Mutating a nanobody against a bacterial CoA-binding protein

Target, a bacterial CoA-binding protein: MENWQTNLLHTSDAIRQLLSQLRRVAVLGIRPERMAHKPAHYVPAALVEMGLEIVPVPVLDQDVPTILGRQVYPTLAAIPGPLDLVDVFRRSQDLPAHLDDMLAARPQAVWFQSGIYHHEVAEQLARAGIQVVQSRCLMVDYRHFLHTP

Starting nanobody, numbered sequentially: QVQLVESGGGLVQAGGSLRLACIASGRTSGIVLVAWFRQAPGKEREFVAAILMIGSTTYYGESVKGRFTISRDNAKNTVYLQMNRLKPEDTAVYFCAAKILVTDSSGNERWVAFWGQGTQVTVSS

In silico complex, binder last:
Amino acid sequence: MENWQTNLLHTSDAIRQLLSQLRRVAVLGIRPERMAHKPAHYVPAALVEMGLEIVPVPVLDQDVPTILGRQVYPTLAAIPGPLDLVDVFRRSQDLPAHLDDMLAARPQAVWFQSGIYHHEVAEQLARAGIQVVQSRCLMVDYRHFLHTP
Amino acid sequence: QVQLVESGGGLVQAGGSLRLACIASGRTSGIVLVAWFRQAPGKEREFVAAILMIGSTTYYGESVKGRFTISRDNAKNTVYLQMNRLKPEDTAVYFCAAKILVTDSSGNERWVAFWGQGTQVTVSS
């Protein structure tokens, strides 16, 4: 009935439109500086260098008060104000545990990083009006967007 | 493909200095992070330092903070590790690694590390 499938973004044009709107990005599953050699740290670090406001939401490292010099939040829903995107660094099988938090946070979009797919979670987000990108690296796509008028 | 070659290892007395170089060749434009690791005999590989290739943010393992400095020269595709006030505990084979996102023919992305062959650092008392 309602075409929730249009919220599952697959085309370059749809992804470029999303990228054009980004300013404030929460990173679910971000790792702290001691894990700098992991994509879950160095990708968000690169996003900061490219000018995005990053809001860290670690899962495995809840004992750290700041990451990238920014206040850590224990959940997405605890973050004050609107989010343009949630950038997700969680294994595909771990995504269902975060669904209620993502829905409560009501971001404009959710982005599953490289190698992360989950059809059922993506569908539930899309049905709630949230745009979803699966299995892409936000850093690579955002860098390309910035260098392509 | 990326190839990494380390140089600058050797024998040095405690309190001395060495400068390691990690020279990258091949398809280097995709490197996101370069890191140094070390491995002593009978021990697990330990993170030493990393530098982000977008911007200039650097990271250090706790045991080397304040003594080691990582830097890069983009014109030479080289990352350096300056090691000062060396201790016998720093004795190890030092490896550089480059982190690259690869995409297969099906469009699946994964992070891959390309490793150098390693260079021996020996710190004598």

Every structure here, and every gain, loss or tie in binding, is computed rather than measured.

1. The first design makes p.Ser56Gly in the binder's CDR2, where the serine only grazes target Glu49. Here's the deal with this variant: it is predicted to bind far worse. Gly56 holds no steady target contact. So small a contact change doesn't explain the drop, though glycine may loosen the loop.

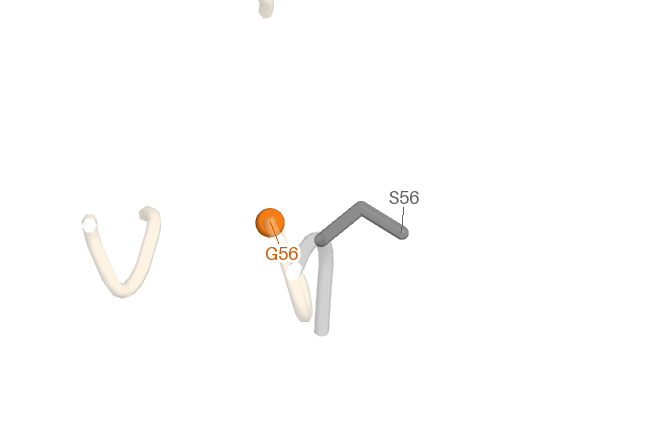
Close-up of p.Ser56Gly, with the old side chain gray, the new residue orange and no target residue (blue in other close-ups) near enough to draw. The close-ups each come from a single predicted structure, whose polar contacts are dashed; a bond that most other predictions lack is treated as absent in the text.

2. Next come p.Glu109Asp and p.Trp111Pro in CDR3. Glu109 hydrogen-bonds to target Ser114 and the Cys137 backbone, while Trp111 lies against target Pro39, Tyr42 and Val43. On the matter of this pair, predicted binding suffers badly. No reliable binding pose emerges, perhaps because shortening the acid and removing the indole weakens neighbouring anchors with nothing to compensate.

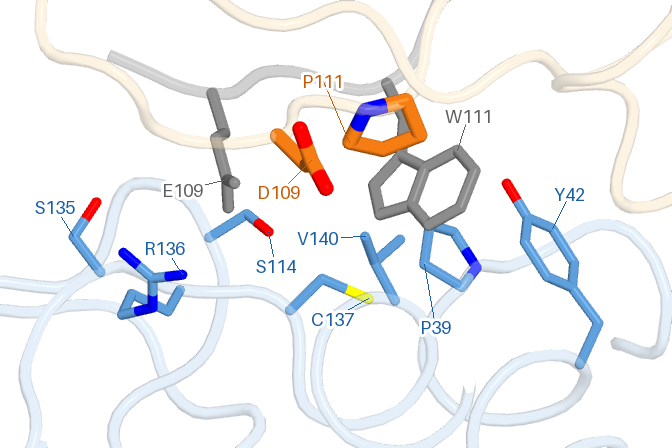
p.Trp111Pro and p.Glu109Asp laid onto the earlier pose, near target Pro39, Tyr42, Ser114 and Cys137.

3. This design combines p.Ser29Tyr, p.Ile54Phe, p.Glu109Thr and p.Trp111Leu. Besides the same CDR3 anchors, it changes CDR1's Ser29, which brushes target Arg143, and CDR2's Ile54, which meets target Ala46, Met139 and Arg143. The predicted classification: strongly affinity-reducing. The binder cannot be placed with confidence, and no single mutation can be blamed.

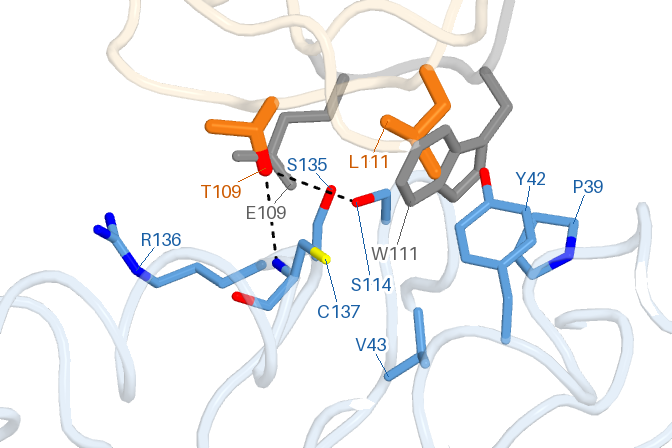
p.Glu109Thr and p.Trp111Leu with target Pro39, Tyr42, Val43 and Ser114.

4. The mutation p.Leu101Tyr replaces a CDR3 leucine resting on target Cys137. It would seem to leave predicted affinity higher, and this becomes the working design. Tyr101 contacts target Ser114, Cys137 and Val140 and hydrogen-bonds to Ser114, a bond the binder's Glu109 gives up. Binder Trp111 gains target Met139, while Ile54 loses it and Leu52 loses target Ala46. The broader ring probably covers this patch better than leucine.

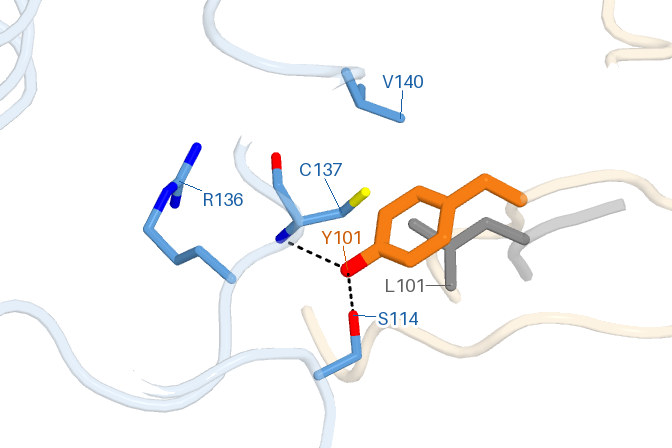
p.Leu101Tyr with target Ser114, Arg136, Cys137 and Val140.

5. Still in CDR3, p.Lys99Met comes with p.Thr103Ala. Lys99 hydrogen-bonds to the backbone of target His37 and leans on Tyr42; the threonine has no steady partner. So here's the deal: modelled binding is better, and both mutations join the working design. Met99 sits against target His37 and Tyr42, while Ala103 stays out of contact. Methionine may fit those rings without the cost of burying a charge, but neither mutation is tried alone.

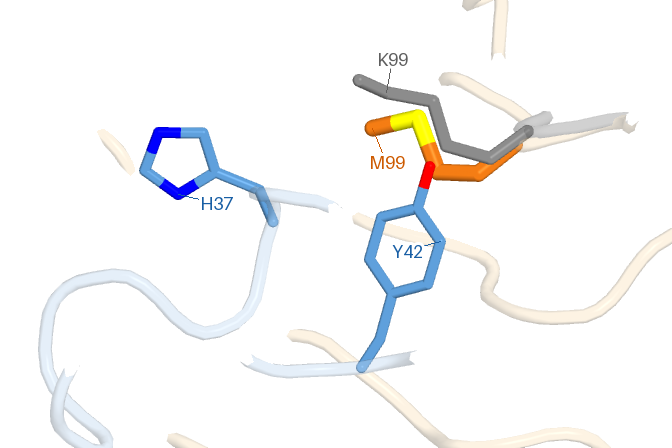
p.Lys99Met with target His37 and Tyr42.

6. Now take p.Val32Tyr, p.Ile54Ser, p.Gly55Asn and p.Tyr59His. In CDR1, Val32 touches target Tyr42 and Met139. In CDR2, Ile54 now rests on target Glu49, which Gly55 skims, and Tyr59 contacts target Glu33, Ala36 and His41, hydrogen-bonding to the last. As for this set, computed binding suffers heavily, with no trustworthy pose. Tyrosine might crowd position 32, but the other changes could matter as much.

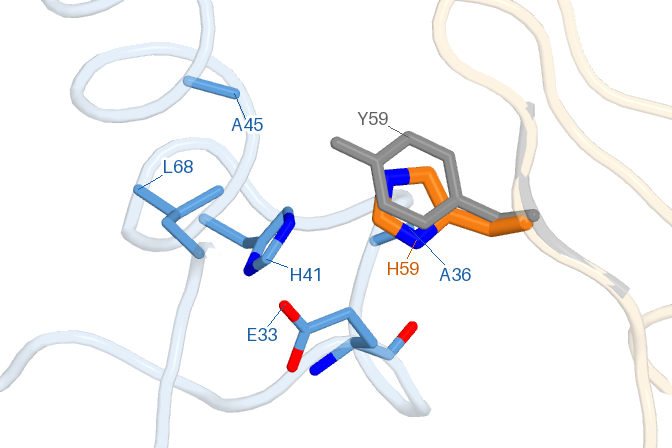
p.Tyr59His laid onto the earlier pose, near target Glu33, Ala36 and His41.

7. The CDR2 mutations p.Leu52His and p.Gly55Arg replace a leucine against target Ala45 and the glycine beside target Glu49. Their computed classification: sharply affinity-reducing. No convincing complex forms. Histidine may be too polar for a contact with alanine's methyl group, or the loop may need glycine's backbone freedom.

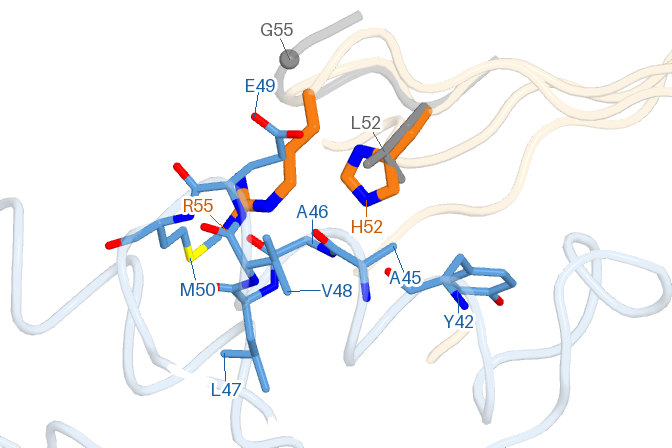
p.Leu52His and p.Gly55Arg laid onto the earlier pose, near target Ala45, Ala46 and Glu49.

8. This design carries p.Ile54Arg, p.Tyr59Trp, p.Met99Leu and p.Arg110Gly. On the target, the isoleucine meets Glu49, the tyrosine Glu33, Ala36 and His41, and the methionine His37 and Tyr42; the CDR3 arginine just reaches Ser114. These would seem to leave predicted affinity far lower. The pose is uncertain, so any salt bridge from Arg54 to target Glu49 is speculation. Losing the Tyr59 hydroxyl is one possible cost.

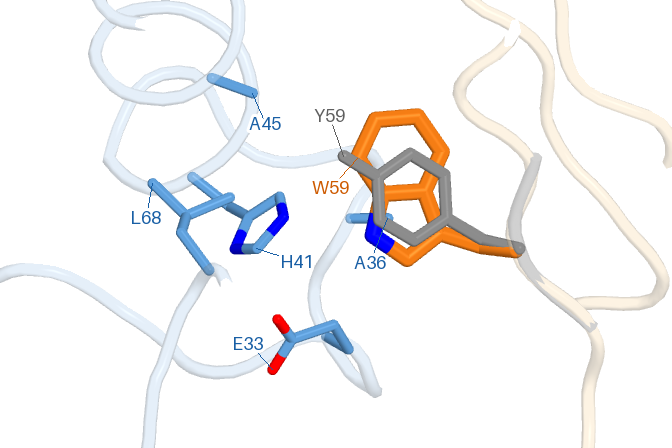
p.Tyr59Trp laid onto the earlier pose, near target Glu33, Ala36 and His41.

9. On its own, p.Val32Ser changes the CDR1 valine tucked against target Tyr42 and Met139. The deal with this one is that it is expected to bind much worse. Ser32 keeps the same partners, so contacts alone don't explain it. Presumably serine offers the ring and thioether too little nonpolar surface.

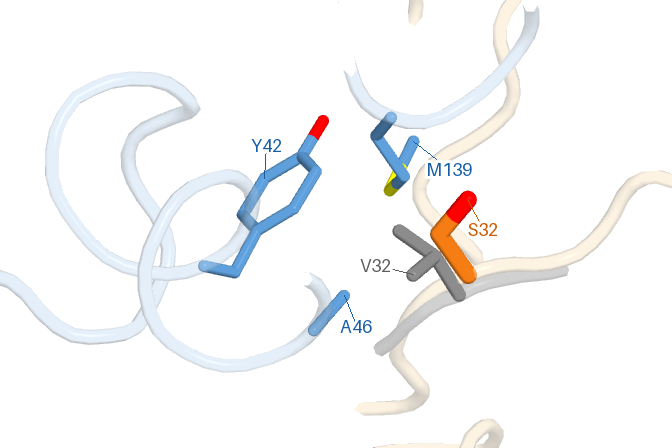
p.Val32Ser with target Tyr42, Ala46 and Met139.

10. With p.Tyr59Phe and p.Tyr101Phe, the changes fall on tyrosines that hydrogen-bond to target His41 and Ser114, respectively. Where this pair is concerned, predicted binding suffers greatly. Both bonds vanish. Phe101 otherwise keeps its partners, while Phe59 trades target Glu33 for Ala45. Binder Leu33 loses target His37, although Leu52 gains target Ala46 and Ile54 gains target Arg143. At least one hydroxyl probably matters, but this design can't say which.

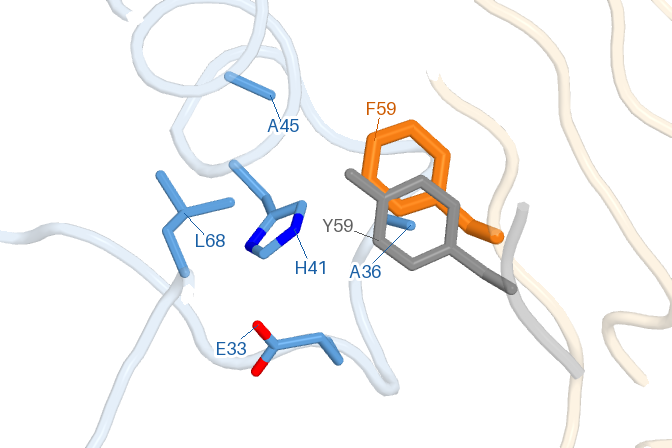
p.Tyr59Phe with target Glu33, Ala36, His41 and Ala45.

11. Here p.Leu33Phe accompanies p.Tyr101Leu. CDR1's Leu33 sits against target His37 and Tyr42, and Tyr101 covers target Ser114, Cys137 and Val140. The prediction classes this mutant as strongly affinity-reducing, and gives no dependable pose. Restoring leucine undoes an earlier gain, but the starting binder docks with it, so crowding by Phe33 may contribute.

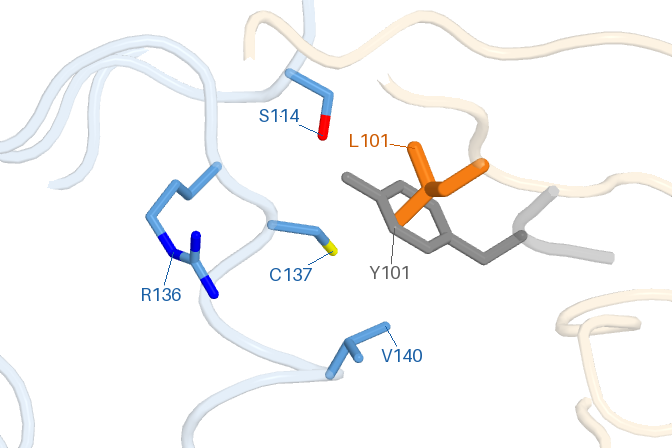
p.Tyr101Leu with target Ser114, Cys137 and Val140.

12. The mutation p.Asn108Gln lengthens a CDR3 residue that initially hydrogen-bonds to target Tyr117 but by now has no steady contact. It appears to leave computed affinity about where it was, and is not kept. Gln108 only brushes target Gly115 and Ser135, and the binder's framework Phe47 loses target His37. The longer amide seems to find little to hold.

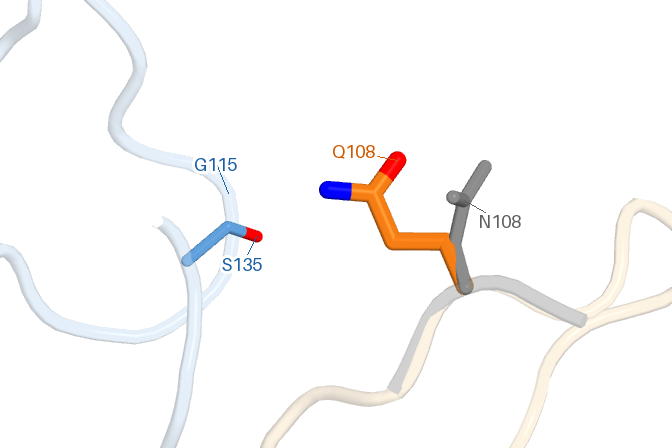
p.Asn108Gln with target Gly115 and Ser135.

13. This design combines p.Val32Thr, p.Ile100Met, p.Glu109His and p.Trp111Pro. Val32 meets target Tyr42 and Met139, Ile100 has no steady partner, and Glu109 now only grazes target Ser114. Trp111 spans target Pro39, Tyr42, Val43, Cys137 and Met139. So here's the deal: predicted binding is better, and all four enter the working design. Thr32 keeps valine's partners, plausibly because it shares the branched shape that serine lacks. Met100 skims target Tyr42, while His109 touches target Val140 and makes a backbone hydrogen bond with Ser114. Pro111 retains only target Pro39, but Tyr101 leaves target Ser114 and now covers Pro39, Tyr42, Val43, Cys137, Met139 and Val140. Binder Ile54 gains target Ala46 and Met50, and Phe47 loses target His37. Tyr101 seems to take over the tryptophan's surface, which could explain why proline is tolerated here, whereas design 2 has only leucine at 101. No single mutation can claim the gain.

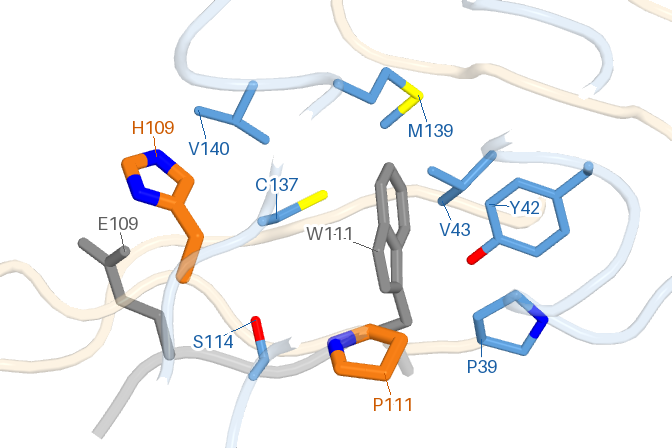
p.Trp111Pro and p.Glu109His with target Pro39, Tyr42, Ser114 and Val140.

14. Next are p.Leu33Phe, p.Leu52Tyr, p.Met99Glu and p.Tyr101Leu. Leu33 and Met99 share target His37 and Tyr42, with Leu33 also reaching target Ala36. Leu52 meets target Ala45, and Tyr101 covers the patch just described. On the matter of these mutations, modelled binding suffers severely, and no pose is reliable. With Trp111 gone, leucine at 101 may leave that patch underfilled, though added bulk or a buried glutamate could also hurt.

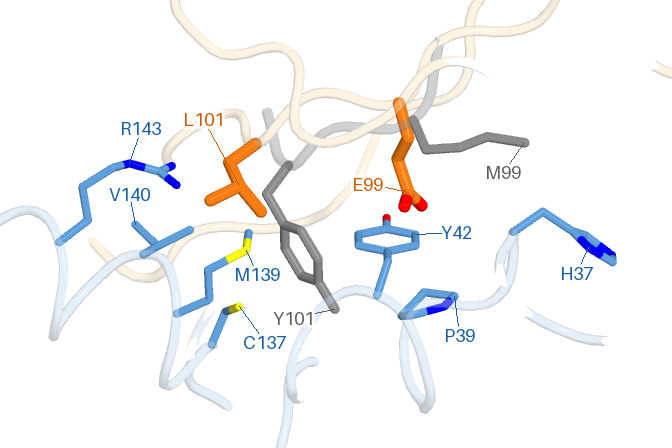
p.Tyr101Leu and p.Met99Glu laid onto the earlier pose, near target His37, Tyr42 and Met139.

15. This design makes p.Leu52Lys, p.Ile54Phe, p.Gly55Asp and p.Tyr101Phe. The old CDR2 residues line the target helix at Ala45, Ala46, Glu49 and Met50, while Tyr101 lies across the patch around target Tyr42 and Met139. The modelled classification: heavily affinity-reducing. The binder has no settled placement. New charges may suit the helix poorly, especially aspartate near target Glu49, but the effects can't be separated.

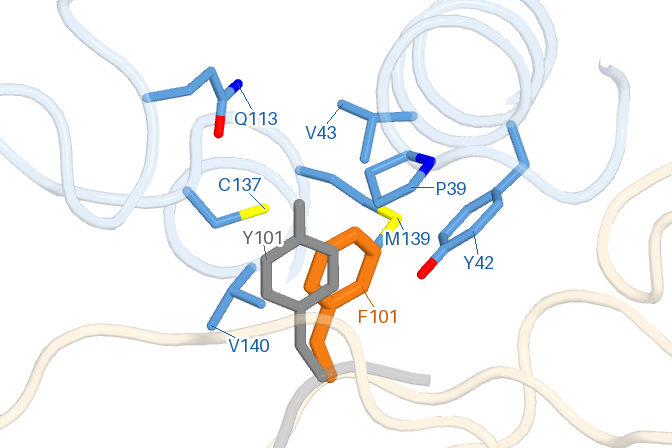
p.Tyr101Phe laid onto the earlier pose, near target Pro39, Tyr42, Met139 and Val140.

Design 13 is the best overall, predicted to bind far better than the start. It carries p.Val32Thr, p.Lys99Met, p.Ile100Met, p.Leu101Tyr, p.Thr103Ala, p.Glu109His and p.Trp111Pro.

Its sequence: QVQLVESGGGLVQAGGSLRLACIASGRTSGITLVAWFRQAPGKEREFVAAILMIGSTTYYGESVKGRFTISRDNAKNTVYLQMNRLKPEDTAVYFCAAMMYVADSSGNHRPVAFWGQGTQVTVSS

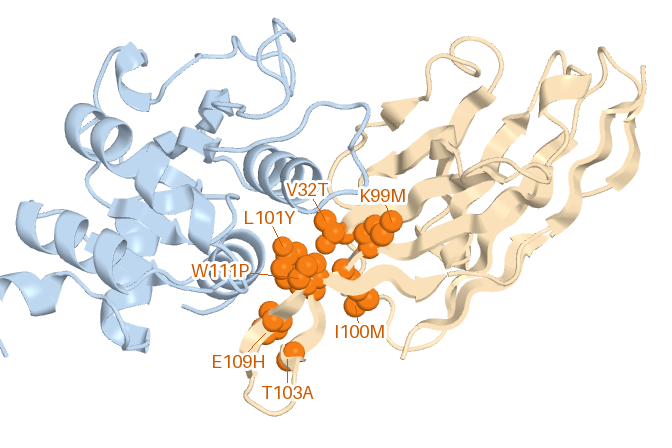
The final complex, with the target pale blue, the binder pale orange and side chains that differ from the start as orange spheres.

So what does this target want? The predictions favor an aromatic ring over its largely nonpolar Pro39, Tyr42, Val43 and Met139 surface, supplied here by binder Tyr101 and flanked by His109 and Pro111. Around target His37 and Tyr42, they favor uncharged binder side chains: leucine at 33, methionine at 99 and a small branched residue at 32, with framework Phe37 alongside. In CDR2, they favor aliphatic Leu52 and Ile54 along the target helix, and Tyr59 hydrogen-bonded to target His41.

They argue against glycine at binder position 56 and serine at 32. Less certainly, since the mutations come in groups, they also disfavor extra bulk at 33, bulky or charged replacements at 52, 54 and 55, replacing Tyr59 or Tyr101, and removing Trp111 without another ring to cover its surface.